The starting design is a 117-residue nanobody set against a cupin from Oceanobacillus. All structures and binding effects described here come from computation, and none has been measured.

Target sequence: MKIISFEKEYGAFIDTKTTKFTSNRILMDANEIRMGYMYLGNDDKIPFHEALADQLFMIVSGEGWVCGEDENRISLSSGKAAFWKKGEFHAAGTDSQMSALVIEGKNLNSQKVPVLKNVITSY

Starting binder sequence: QLQLVESGGGLVQAGGSLRLSCTASGSTDLMGWFRQGPGKEREFVAYINVDSGTTYYADSVKGRFTISRDNAKNTLYLQMNSLKSEDTAVYYCAAITGGPLFRWDVWGKGTRVTVSS

Residues are numbered sequentially along each chain, not by an antibody scheme. The binder's Y47, N49 and T54 gather around target E50, with the first two hydrogen bonding to it, while binder Y56 rests on target F48 and F89. In the binder's third loop, P100 lies against target R34 and M35, L101 against target M38 and V102, and F102 against target I46, P47 and H49. Binder D29 forms a salt bridge with target R34, and binder L30 leans on target L52.

Every swap is in the binder. Each mutant is built from and compared with the baseline, the best design so far.

## T54→R + F102→T

If the baseline acquired T54→R + F102→T, which direction would binding move?

Prediction: Sharply downward, most likely. In the baseline, binder T54 touches target E50 and F89, and binder F102 covers target I46, P47 and H49. The mutant cannot be placed reliably on the target. Losing the aromatic ring or crowding in a long arginine could each be responsible, and the pair does not separate them. Both swaps are dropped.

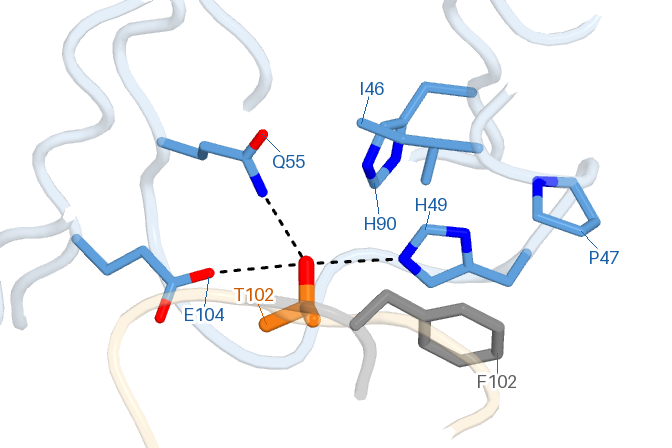
F102→T beside target I46, P47, H49, Q55, H90 and E104, with the old side chain gray, the new one orange and target residues blue. The close-ups each come from a single predicted structure, whose polar contacts are dashed; a bond that most other predictions lack is treated as absent in the text.

## L30→I + P100→A

Is the L30→I + P100→A mutant better, worse or a tie?

Prediction: Worse. Binder L30 meets target L52 and binder P100 meets target R34 and M35, but the mutant has no dependable binding position. Removing proline may loosen the loop, although isoleucine's different branching could also matter. The baseline stands.

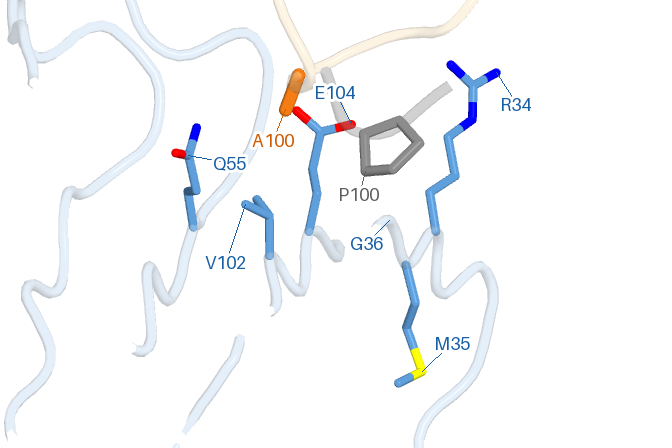
P100→A with target R34, M35, G36, Q55, V102 and E104.

## T28→A

Is complex formation with the target favoured or disfavoured by T28→A?

Prediction: Neither; formation is essentially unaffected. Neither threonine nor alanine makes a lasting target contact here, so the lost hydroxyl and methyl groups probably contribute little. The baseline keeps T28.

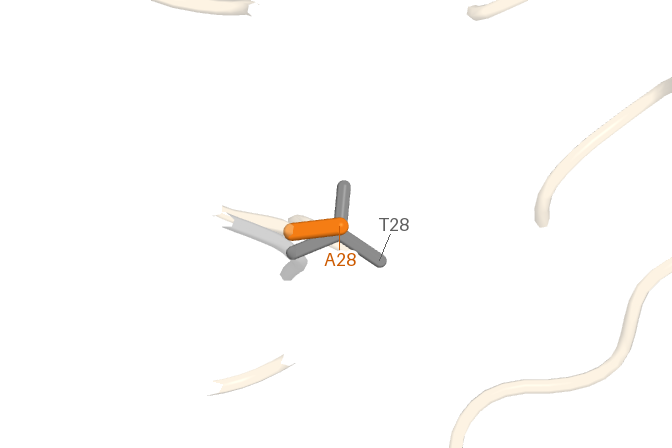
T28→A, with no target residue near enough to be drawn.

## L30→A

Is L30→A likely to make the binder stickier toward the target?

Prediction: Yes, likely stickier. Alanine gives up leucine's contact with target L52, and the binder shifts. Its F34 now meets target P47, its F44 meets target F48, and its E41 forms a salt bridge with target K45. In exchange, binder Y47 loses its hydrogen bond to the backbone of target E50, and binder N49 and T54 stop packing against that glutamate. The smaller side chain may let the binder settle with more of its framework engaged. This mutant becomes the baseline.

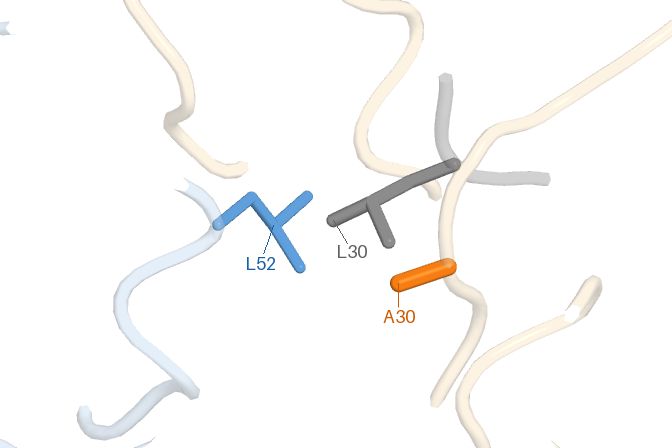
L30→A next to target L52.

## N49→M

Does N49→M strengthen binding to the target?

Prediction: No, binding is expected to get much weaker. Binder N49 hydrogen bonds to target E50, whereas the mutant yields no trustworthy arrangement of the complex. Methionine is longer and its side chain cannot donate that bond, which plausibly makes it a poor neighbour for glutamate. N49 stays.

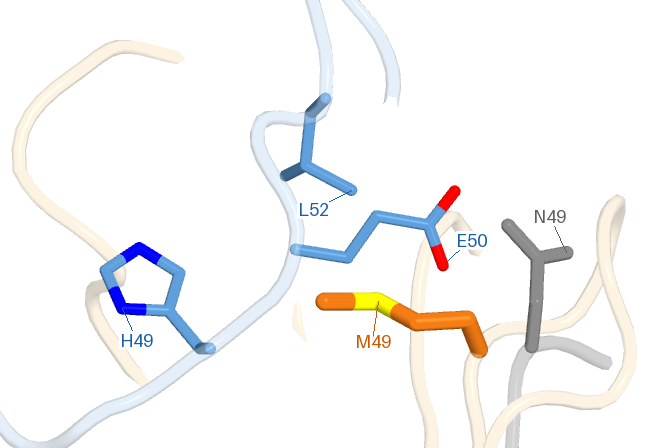
N49→M near target H49, E50 and L52.

## Y47→P + F102→W

Suppose the baseline takes on Y47→P + F102→W: which way would binding go?

Prediction: Far downward, most likely. Binder Y47 hydrogen bonds to target E50 and lies against it and target F89. Binder F102 now nestles among target R34, L52, A53 and E104, with its backbone bonded to target H49 and E104. The mutant's placement is uncertain. Proline removes the phenol group and tryptophan may overfill its site, so either could contribute. Neither is kept.

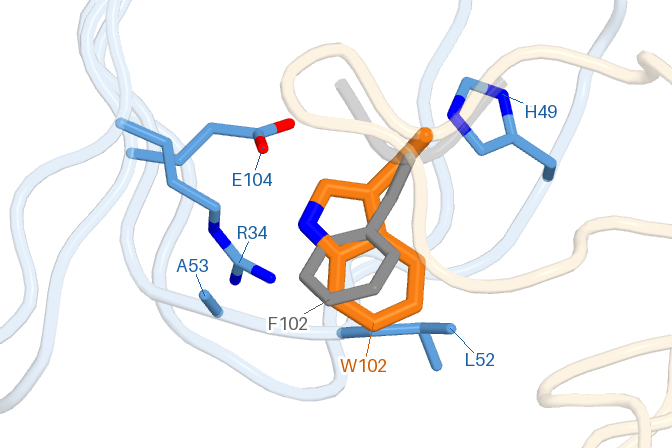
F102→W among target R34, H49, L52, A53 and E104.

## Y47→K

Which tag fits the Y47→K mutant: better, worse or tie?

Prediction: Worse, by a wide margin. Lysine might seem a natural partner for target E50, yet no convincing complex emerges. A flexible, charged chain probably cannot replace a flat ring that rests on target E50 and F89 while holding a hydroxyl in bonding position. The baseline retains Y47.

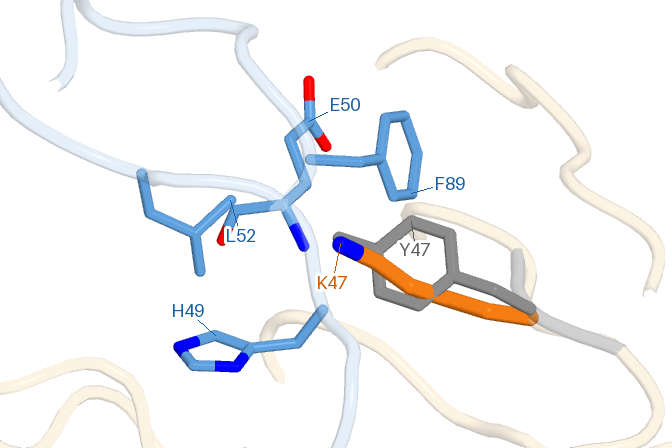
Y47→K, overlaid on the earlier design's pose, with target H49, E50, L52 and F89.

## Y47→F + W104→S

Does Y47→F + W104→S favour or disfavour complex formation?

Prediction: Formation is strongly disfavoured. Phenylalanine lacks the hydroxyl that binder Y47 offers target E50. Serine removes the large ring of binder W104, a residue that lies against target P47 and H49 and hydrogen bonds to the backbone of target F48. The mutant has no reliable fit, and the loss cannot be assigned to either swap alone. Both are discarded.

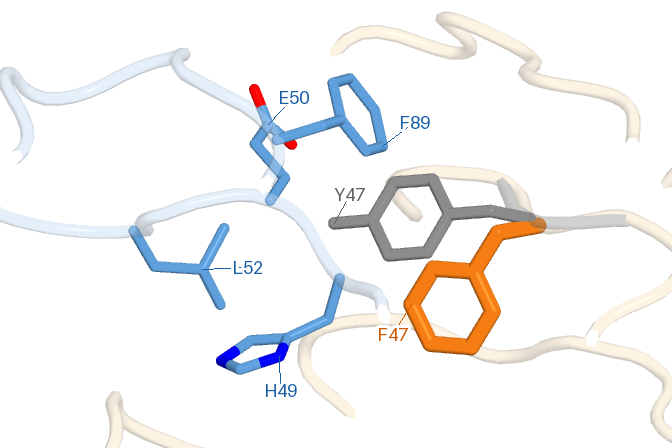
Y47→F, overlaid on the earlier design's pose, with target H49, E50, L52 and F89.

## D29→Y

Is the binder likely to be stickier with D29→Y?

Prediction: Yes, likely stickier. In this baseline, binder D29 no longer has its original salt bridge and only grazes target L52. Tyrosine brushes both R34 and L52 on the target, while binder R103 loses its packing against target M38. These faint contacts do not clearly explain the gain. Y29 joins A30 in the baseline.

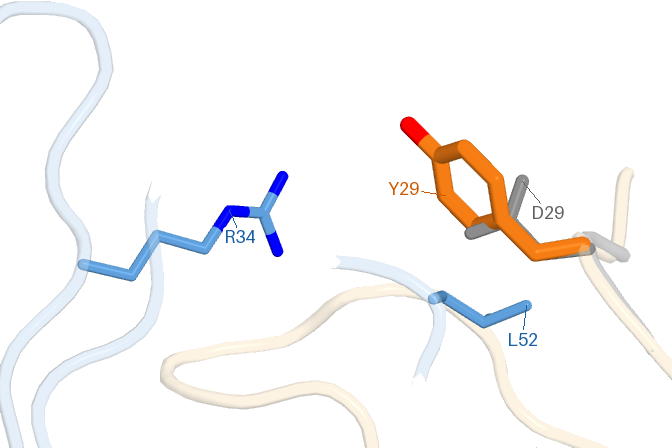
D29→Y beside target R34 and L52.

## Y29→W

Does Y29→W strengthen the binder's hold on the target?

Prediction: No, modelled binding gets weaker. Tryptophan presses against target R34 and L52, which tyrosine only skims, but the whole binder moves. Its N49 and T54 regain packing around target E50, while its F34, E41 and F44 lose their respective contacts with target P47, K45 and F48. A closer local fit seems to cost more valuable framework contacts. Y29 remains.

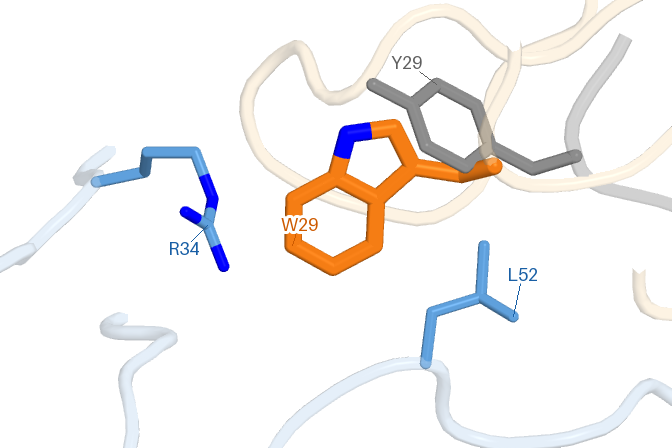
Y29→W beside target R34 and L52.

## L101→H

If L101→H entered the baseline, in which direction would binding move?

Prediction: Downward, most likely. Binder L101 lies across target R34, M35, G36, M38, V102 and E104. Histidine keeps much of that packing and hydrogen bonds to target E104, but leaves target R34. Binder F102 loses its own packing and backbone bond to target E104, although binder R103 gains contact with target H49. The polar ring may compete with its neighbour for the glutamate and suit this largely nonpolar patch less well. L101 is retained.

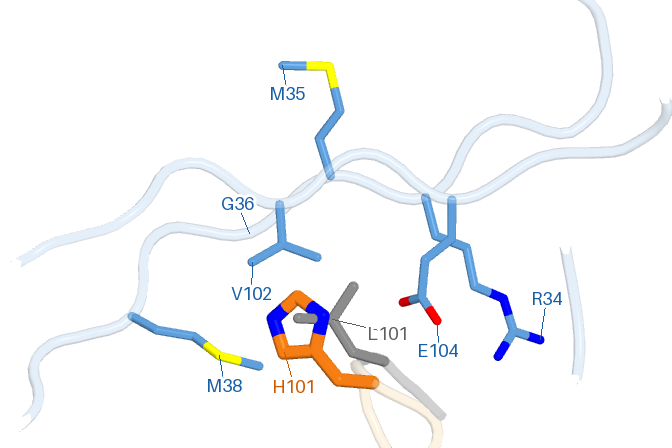
L101→H against target R34, M35, G36, M38, V102 and E104.

## Y56→R + R103→F

Should the Y56→R + R103→F mutant be tagged better, worse or tie?

Prediction: Better. Binder R56 preserves tyrosine's packing on target F48 and F89, and adds a salt bridge to target E69 and a hydrogen bond to that residue's backbone. Binder F103 trades arginine's hydrogen bond to target Q55 and salt bridge with target E104 for nonpolar contact with target M38, which binder L101 stops touching. Either the new charge pair or the aromatic packing could supply the gain. Both swaps enter the baseline.

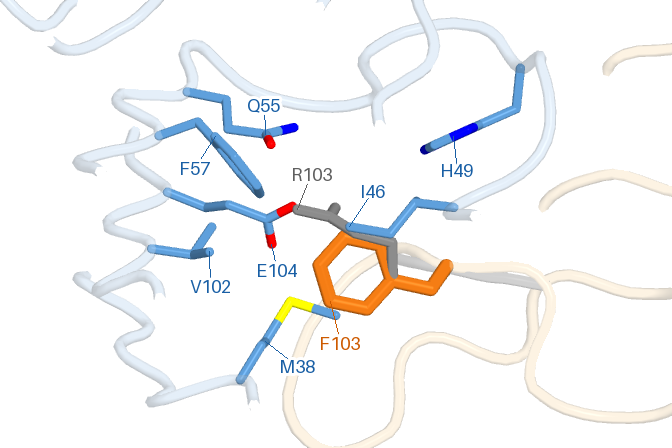
R103→F with target M38, I46, H49, Q55, F57, V102 and E104.

## Y47→P

Is complex formation favoured or disfavoured by Y47→P alone?

Prediction: Heavily disfavoured. Proline touches target H49 and F89 but loses tyrosine's hydrogen bond and packing with target E50. Binder R56 also loses its bond to the backbone of target E69, and a new contact between binder F44 and target E71 evidently fails to compensate. Proline may distort the binder's strand as well. The baseline is unchanged.

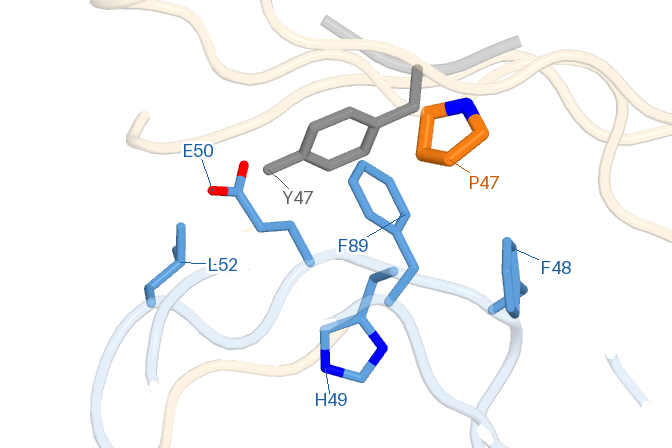
Y47→P near target F48, H49, E50, L52 and F89.

## Y47→W + G99→N

Is Y47→W + G99→N likely to make the binder stickier?

Prediction: No, likely far less sticky. Binder W47 still hydrogen bonds to target E50 and extends tyrosine's packing to target H49 and L52. Binder N99 loses the backbone bond that glycine makes to target R34, though binder P100 picks one up. The contacts alone do not explain so large a drop; tryptophan's bulk or the loss of glycine's flexibility might introduce strain. Neither swap is carried forward.

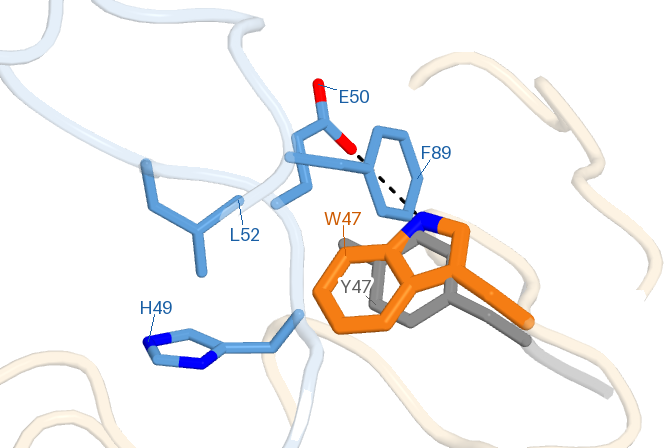
Y47→W with target H49, E50, L52 and F89.

## L101→F

Does binding grow stronger with L101→F?

Prediction: No, computed binding stays about the same. Phenylalanine covers the same target residues as leucine (R34, M35, G36, V102 and E104) and also reaches target M38. The patch appears to accept either hydrophobic side chain without rewarding extra size. The baseline keeps L101.

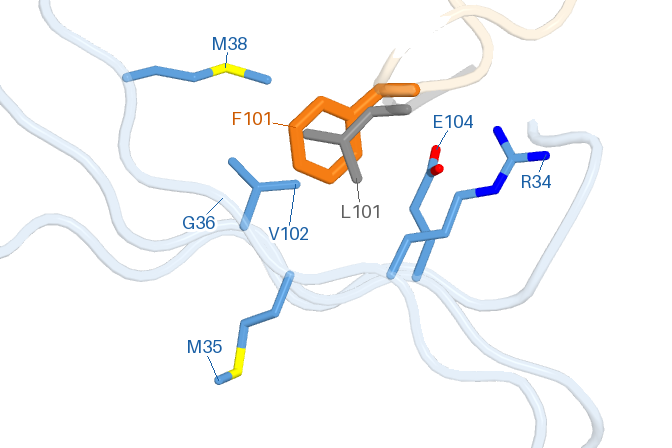
L101→F against target R34, M35, G36, M38, V102 and E104.

## Y47→H

Were the baseline to acquire Y47→H, where would binding head?

Prediction: Downward, most likely. Like tyrosine, histidine hydrogen bonds to target E50 and rests against target E50 and F89, so no missing contact accounts for the decline. Its smaller, more polar ring may simply fill the space less well. Y47 stays.

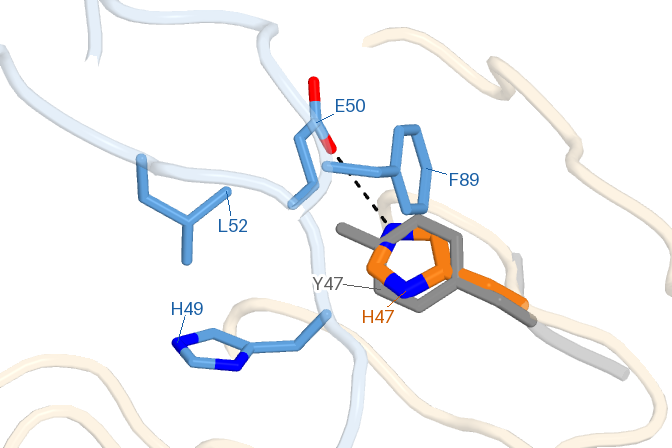
Y47→H with target H49, E50, L52 and F89.

## I96→H

Better, worse or tie: which describes the I96→H mutant?

Prediction: Worse. Binder I96 sits against target H49 and L52, whereas histidine scarcely reaches the latter. Contacts along the loop change too: binder P100, F102 and F103 gain target R34, M38 and H49 respectively, but binder L101 and F102 leave target R34, and F102 loses its backbone bond to target H49. The branched, nonpolar isoleucine probably helps seat this loop, and it is kept.

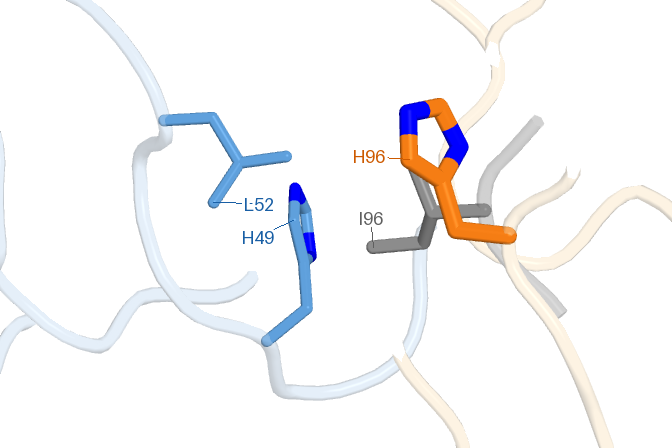
I96→H beside target H49 and L52.

## The resulting design

The best design carries L30→A + D29→Y + Y56→R + R103→F. It is predicted to bind far better than the starting design, with moderate confidence in its modelled interface.

Final binder sequence: QLQLVESGGGLVQAGGSLRLSCTASGSTYAMGWFRQGPGKEREFVAYINVDSGTTRYADSVKGRFTISRDNAKNTLYLQMNSLKSEDTAVYYCAAITGGPLFFWDVWGKGTRVTVSS

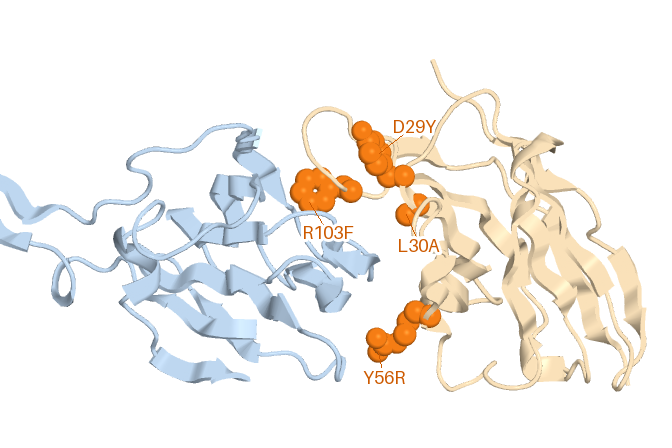
The whole final complex, with the target pale blue, the binder pale orange and side chains that differ from the start as orange spheres.

## What does this target want from a binder?

Around target E50 and F89, the predictions favour tyrosine at binder position 47, supported by the hydrogen bond from binder N49. Every mutant replacing either residue fares worse. Histidine at 47 falls short even with the same contacts, suggesting that ring size and shape count alongside the bond.

In the binder's third loop, they favour hydrophobic side chains: isoleucine at 96 against target H49 and L52, and leucine or phenylalanine at 101 over the target's strands. Binder F102 and W104 add aromatic packing and hydrogen bonds, and the backbone at binder G98 and G99 holds target R34. Evidence for G99, P100, F102 and W104 comes only from paired swaps, and G98 is untested.

At the edges, the predictions favour a small alanine at binder position 30 and tyrosine at 29, in an orientation that brings binder F34, E41 and F44 onto target P47, K45 and F48. Binder R56, reaching target E69, and binder F103, resting on target M38, are favoured as a pair.

They argue against histidine at binder positions 96 and 101, methionine at 49 and tryptophan at 29. An added contact at one position can come with losses elsewhere, so each swap is best judged across the whole interface.